The target is enamine deaminase RidA from Bacillus: MQKKFINPENMPATFGYSHIVEVNNAKRTIYISGQVAINTDGHIVGIGDLATQTRQVFENIKIALKTSELNFNDVVKLTFFLTDISQMAIVRDIRDQYINTNNPPASSALEVNKLIHDELLIEIEAIAVAN

The starting antibody Fv, its heavy chain (HC) and light chain (LC) each numbered sequentially: VH: EVQLVQSGAEVKKPGSSVKVSCKASGYTFLKFAIHWVRQAPGQGLEWIGEIEPKYSVANYNQKFKDRATLTVDKSTSTAYMELSSLRSEDTAVYYCARVDDSQPDDDIFAIWGQGTLVTVSS VL: DIQMTQSPSSVSASVGDRVTITCKASQGIYIFLAWYQQKPGKSPKLLIYAAGNLQSGVPSRFSDSGSGTDFTLTISSLQPEDFATYFCQQTFPFPFTFGGGTKVEIK

Backbone model:
Amino acid sequence: MQKKFINPENMPATFGYSHIVEVNNAKRTIYISGQVAINTDGHIVGIGDLATQTRQVFENIKIALKTSELNFNDVVKLTFFLTDISQMAIVRDIRDQYINTNNPPASSALEVNKLIHDELLIEIEAIAVAN
Amino acid sequence: EVQLVQSGAEVKKPGSSVKVSCKASGYTFLKFAIHWVRQAPGQGLEWIGEIEPKYSVANYNQKFKDRATLTVDKSTSTAYMELSSLRSEDTAVYYCARVDDSQPDDDIFAIWGQGTLVTVSS
Amino acid sequence: DIQMTQSPSSVSASVGDRVTITCKASQGIYIFLAWYQQKPGKSPKLLIYAAGNLQSGVPSRFSDSGSGTDFTLTISSLQPEDFATYFCQQTFPFPFTFGGGTKVEIK
């Protein structure tokens, strides 16, 4: 398996993501459902607190990755859904504590009106690949 | 070059509190959580909790949740662990620790403070 | 919480001996185990993590094996600097828990 992280010179500068992640000959592709700030007991964590919610979301993704014997180096795509995109800087700061910032995944980030519950501020889905 | 330097040994009475400091240097303090681990004499290690320093997001082992408080001072790059309602079984060496740069999501502790002996005696 | 059971509690050995230490998790932890060395009066030192990943500067005489619940640390030819206490740690899931330690002593 080969992964290439590509930022062409004739494309805009990136902010902690890769424009292109090219994957050749992966044996496994892992699709991780969108994660929200709900813990293993089924409780919403960090009501009104985006930083706490973002950490819980990344911890849930970490559990999913470790269940597949992977880590954040294997993540090739992240998609971020926020209820207030103006706070994306908080999310980037927390993201950078989990991902490989030298070879970051491809990413999309968008504002949505609501998530599945009114108290949820962020949802993140992920795609990982393995040999 | 990455260092975690802890405050000195303390002797405390039962029922009191202790606050141990951990000063970080040689890296960007706000990019890594600080973990706290203790070791009773002749015993194994026990994880107390962690704190994300930029937004002060703490996560505790349930065993310590009611008595431990993790905080940071961003201006001095210093983490603190406070343990209240001390008992004789809290006598231990308290360590701060940080994950490795190359595998930050693996929760493996590559960098350790020198340890702080807290003795709780009547 | 996942209980980590480490054995033996101590080993008496000579320089050049092969030493094997075991660690058993009460539940499956896949490959997510780390091994630490601790000398008297010192903080722990990370040796190996996640099935055979040696930390930088750790000699190749250290190796590990296992997955799921049963793990071993092996020192293929014991050196004088290897007399220490060794701990395992599970790194999945929270809260992180440690084995009780194995003291490797000179015979």

Every structure and every shift in binding here is a computed prediction, unconfirmed by measurement.

We begin with HC E52Y and HC Y55N. HC Glu52 lies against target Arg55, Ile94 and Gln97, hydrogen bonding to Gln97, while HC Tyr55 lies against target Ala51, Ile90, Asp93 and Ile94, hydrogen bonding to Asp93. Gain, loss or no change from this pair?

Prediction: A large loss, so the starting design remains our baseline, the best so far. The variant has no reliable bound pose. Crowding at HC 52 or the missing ring at HC 55 could be responsible.

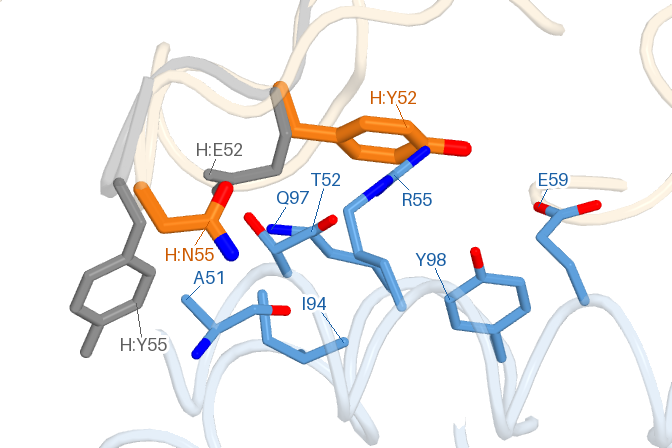
HC E52Y and Y55N overlaid on the baseline pose, with old side chains gray, new ones orange, and target residues, including Arg55, Ile94 and Gln97, blue. Dashes in these pictures mark polar contacts in a single prediction; some don't hold up in repeat predictions, and the text doesn't count them.

Now take HC Y55I alone, replacing the tyrosine that meets target Ala51, Ile90, Asp93 and Ile94. Is this variant predicted to bind more strongly than the baseline?

Prediction: No, far more weakly. Its position on the target is uncertain. Hydrophobicity alone seems insufficient: this helical patch probably needs tyrosine's reach, its flat ring or its hydroxyl.

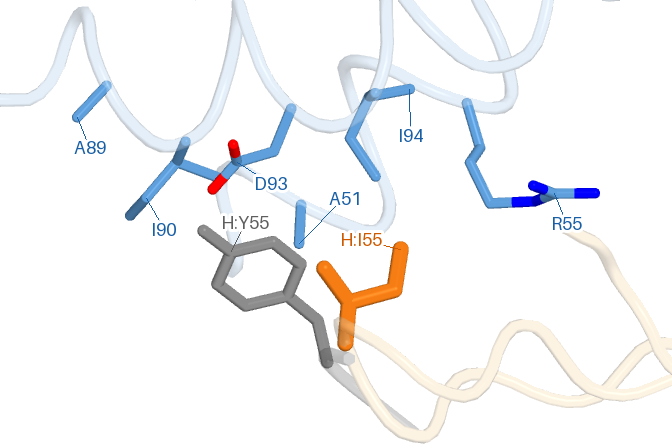
HC Y55I overlaid on the baseline pose, near target Ala51, Ile90, Asp93 and Ile94.

This step pairs HC E52Y with LC F92G. HC Glu52 meets target Arg55, Ile94 and Gln97, and LC Phe92 rests on target Ile63 and Lys66. Which word fits the expected binding, stronger or weaker?

Prediction: Much weaker. No dependable complex emerges. Glycine removes a packing surface and tyrosine removes a negative charge near target Arg55, so either edit could be at fault.

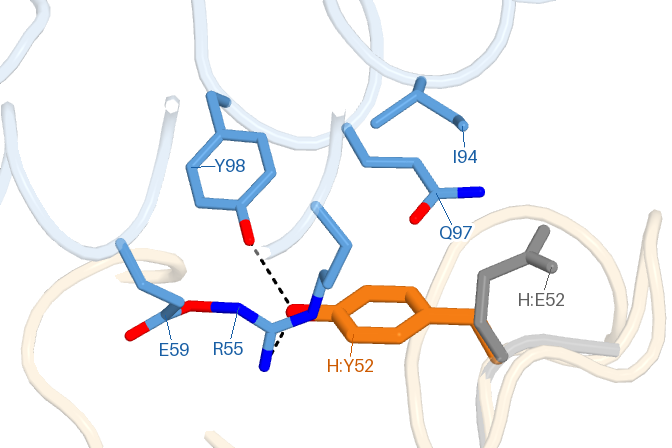
HC E52Y near target Arg55, Ile94 and Gln97.

Consider HC D106E with LC F92D. HC Asp106 only grazes target Lys66 and Asn71, whereas LC Phe92 covers target Ile63 and Lys66. Should we expect the binder to improve?

Prediction: No, expect a steep decline. The new contacts cannot be trusted. A carboxylate beside nonpolar target Ile63 is plausibly costly, though the longer HC side chain may contribute.

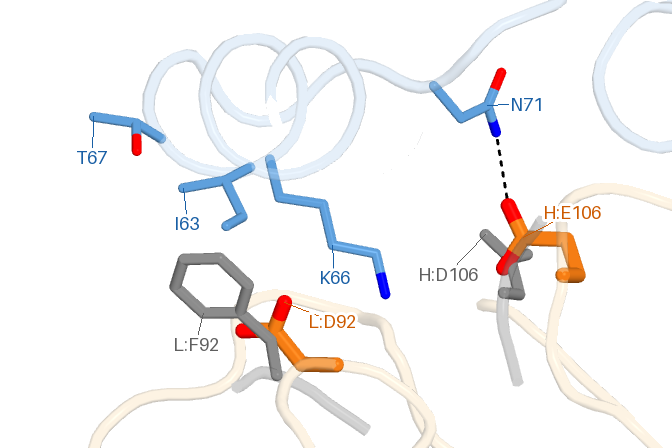
LC F92D and HC D106E near target Ile63, Lys66 and Asn71.

LC Y30N replaces a ring lying along target Thr67 and Glu69. Is the modelled binder worse after this edit?

Prediction: Yes, it binds worse. LC Asn30 still touches target Glu69 but no longer Thr67, suggesting that it is too small to span both.

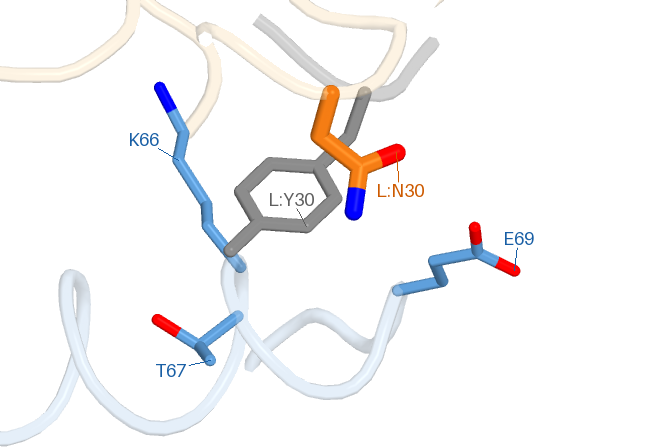
LC Y30N near target Thr67 and Glu69.

LC T91V swaps a hydroxyl for a methyl in a residue whose backbone hydrogen bonds to target Lys66. Should we prioritize it when choosing binders to make?

Prediction: No particular reason; binding is about unchanged, and the baseline stays. LC Val91 keeps the bond, presumably because a main-chain contact does not need the hydroxyl.

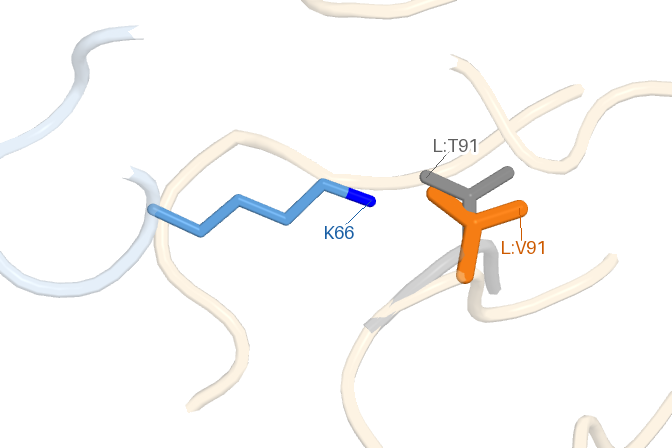
LC T91V near target Lys66.

LC F32E puts an acid where a ring presses against target Lys66 and Glu69. Gain, loss or no change?

Prediction: Loss. The variant cannot be placed reliably. Glutamate might pair with target Lys66, but giving up the ring and approaching acidic Glu69 probably cost more.

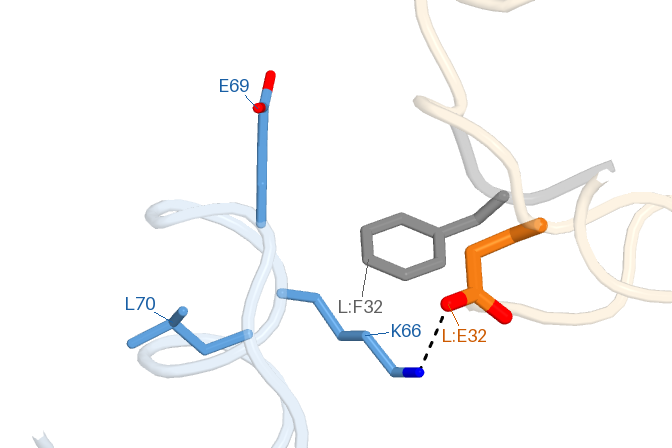
LC F32E near target Lys66, Glu69 and Leu70.

Next come HC E52I and HC Q103N. HC Glu52 touches target Arg55 and Ile94 and bonds to Gln97, while HC Gln103 hydrogen bonds to target Asn71. Do we expect a stronger binder than the baseline?

Prediction: No, a far weaker one. No convincing pose is found. Isoleucine's side chain cannot hydrogen bond and asparagine has less reach, but this step cannot separate those possible costs.

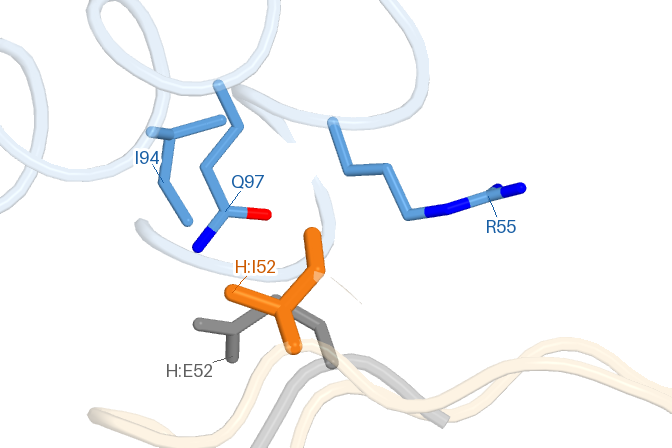
HC E52I near target Arg55, Ile94 and Gln97.

LC F32W enlarges the ring that sits against target Lys66 and Glu69. Pick the word for its predicted binding: stronger or weaker?

Prediction: Stronger, and this becomes the baseline. LC Trp32 keeps both contacts, reaches target Leu70 and hydrogen bonds to the Lys66 backbone. The indole's broad face and NH donor likely explain the gain. Nearby, target Lys66 gains a salt bridge to HC Asp106 and loses its bond to LC Thr91.

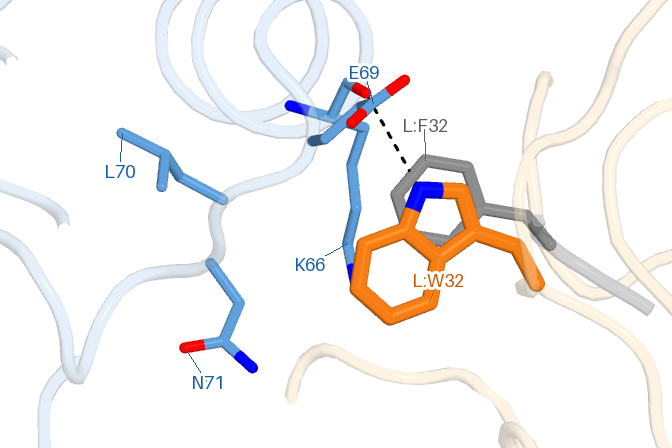
LC F32W near target Lys66, Glu69 and Leu70.

Suppose we introduce HC A33Q and LC W32V. HC Ala33 just brushes target Arg55, while LC Trp32 engages target Lys66, Glu69 and Leu70. Should we expect improvement?

Prediction: No, expect a large decline. The binding pose becomes uncertain. Valine lacks both the ring and its donor, a likely cost, although glutamine could also crowd target Arg55.

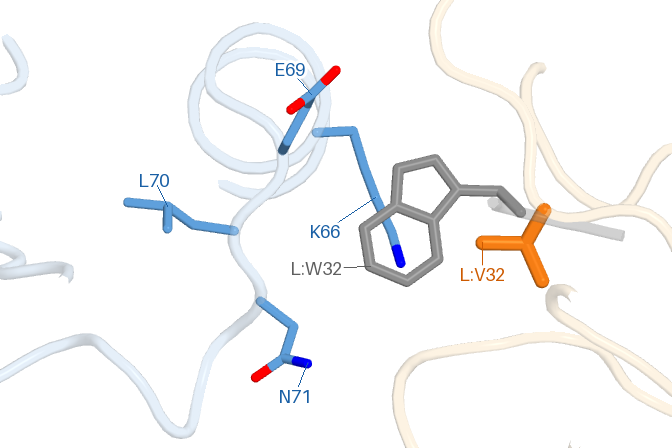
LC W32V near target Lys66, Glu69 and Leu70.

Now combine HC D105N with LC F94H. HC Asp105 rests on target Phe72 and hydrogen bonds to that residue's backbone, while its own backbone bonds to target Lys62. LC Phe94 has no lasting target contact. Is the modelled binder worse than the baseline?

Prediction: No, it binds better, and both edits carry forward. HC Asn105 nestles against target Phe72 and Tyr98 and bonds to the Tyr98 backbone; LC His94 skims target Glu59. Target Lys66 now bonds to the backbones of HC Asn105, HC Asp106 and LC Thr91, and its salt bridge moves from HC Asp106 to Asp107. An amide can donate to a backbone carbonyl where a carboxylate cannot, which may help, but neither edit is tested alone.

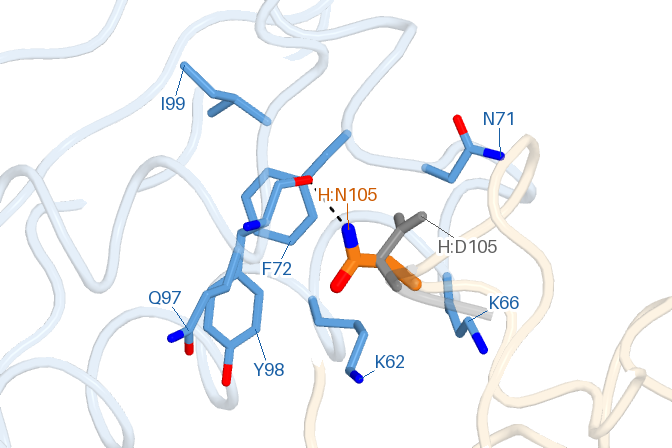
HC D105N near target Lys62, Lys66, Phe72 and Tyr98.

HC Q103S shortens the residue that hydrogen bonds to target Asn71. Does it deserve priority?

Prediction: No, deprioritize it; binding falls. HC Ser103 makes no persistent target contact, probably because it cannot reach across the gap.

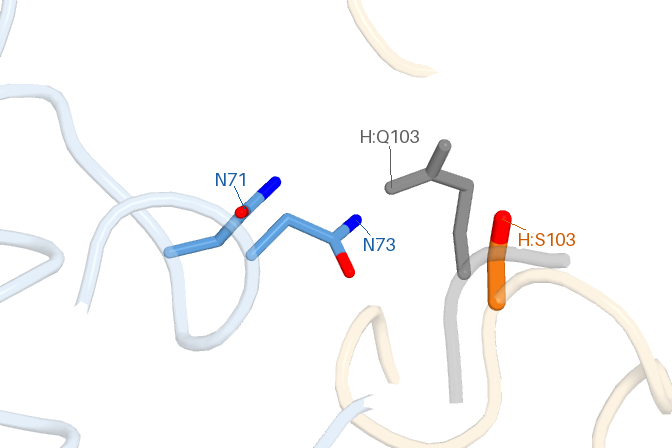
HC Q103S near target Asn71 and Asn73.

LC W32Y changes the ring that covers target Lys66, Glu69 and Leu70 and bonds to the Lys66 backbone. Gain, loss or no change?

Prediction: No meaningful change, so tryptophan stays. LC Tyr32 retains only the packing and bond with target Lys66, suggesting that a ring with a donor is what counts. Hydrogen bonds from HC Leu30, Gln103 and Asp106 to target Gln97, Asn71 and Lys66, respectively, also disappear without evident cost.

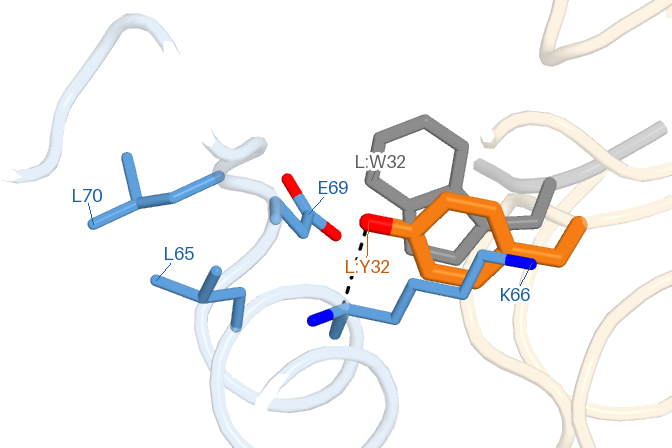
LC W32Y near target Lys66, Glu69 and Leu70.

Take LC A51V with LC H94F. LC Ala51 has no consistent target contact, and LC His94 lightly touches target Glu59. Is this variant predicted to be stronger than the baseline?

Prediction: No, weaker. Neither new residue holds a target contact. HC Leu30, Gln103 and Asp106 lose those same hydrogen bonds, while Asp106 regains its salt bridge to target Lys66. Since the previous step tolerates these losses, the contacts do not explain the decline.

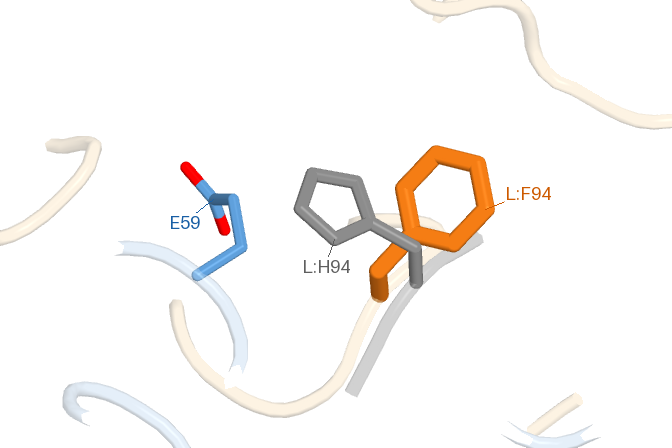
LC H94F near target Glu59.

Now pair LC H94F with HC I108A. LC His94 again starts at the edge of target Glu59, and HC Ile108 has no stable target contact. Stronger or weaker, would you predict?

Prediction: Stronger, making this the baseline. LC Phe94 now settles against target Glu59, HC Ala108 makes no lasting contact, and HC Gln103 and Asp106 lose their hydrogen bonds to target Asn71 and Lys66. Because LC H94F appears in both a gain and a loss, its partner edit seems to matter. Alanine may let the HC loop sit differently, though the contacts do not establish that.

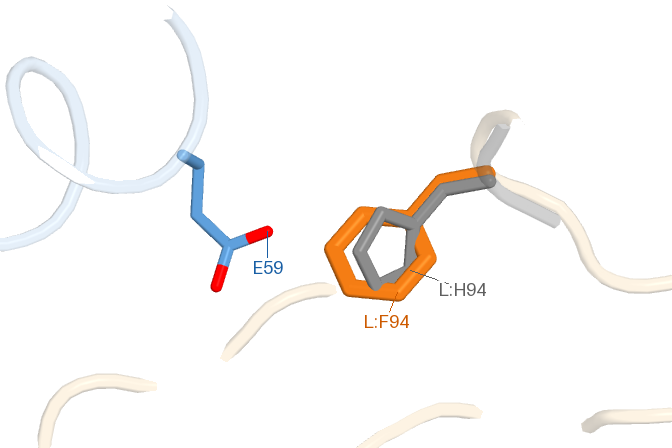
LC H94F beside target Glu59.

The best design overall carries LC F32W, HC D105N and HC I108A, with LC 94 back at phenylalanine, and is predicted to bind far better than the start: VH: EVQLVQSGAEVKKPGSSVKVSCKASGYTFLKFAIHWVRQAPGQGLEWIGEIEPKYSVANYNQKFKDRATLTVDKSTSTAYMELSSLRSEDTAVYYCARVDDSQPNDDAFAIWGQGTLVTVSS VL: DIQMTQSPSSVSASVGDRVTITCKASQGIYIWLAWYQQKPGKSPKLLIYAAGNLQSGVPSRFSDSGSGTDFTLTISSLQPEDFATYFCQQTFPFPFTFGGGTKVEIK

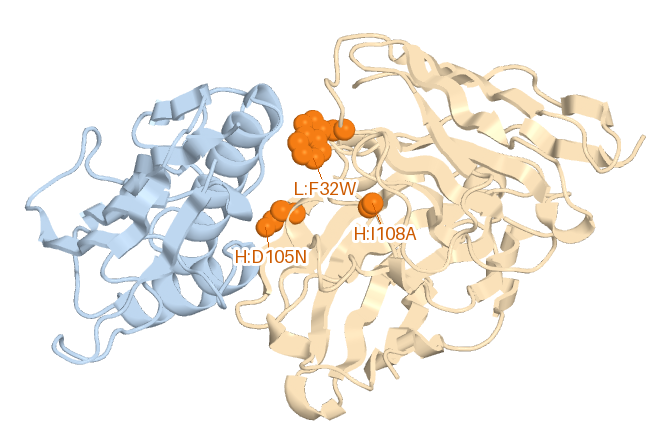
The whole final complex, with the target pale blue, the binder pale orange and side chains that differ from the start as orange spheres.

So what does this target want? Around target Lys66 and the neighbouring loop, the predictions favor aromatic cover: tryptophan or tyrosine at LC 32 to supply a ring and a donor, tyrosine at LC 30, and probably phenylalanine at LC 92. On the helical patch around target Ile90, Asp93 and Ile94, they favor HC Tyr55. The modelled interface also keeps salt bridges from HC Glu50 to target Arg55, HC Lys54 to target Asp93, and HC Asp107 to target Lys62 and Lys66, although no step edits these residues.

Paired edits point more tentatively to glutamate at HC 52, a neutral amide at HC 105 and a small residue at HC 108. LC 91, which binds through its backbone, accepts threonine or valine. The predictions argue against trading the rings at HC 55, LC 30, LC 32 and probably LC 92 for smaller or acidic side chains, and against serine at HC 103, even though the best design does without the bond that glutamine makes there.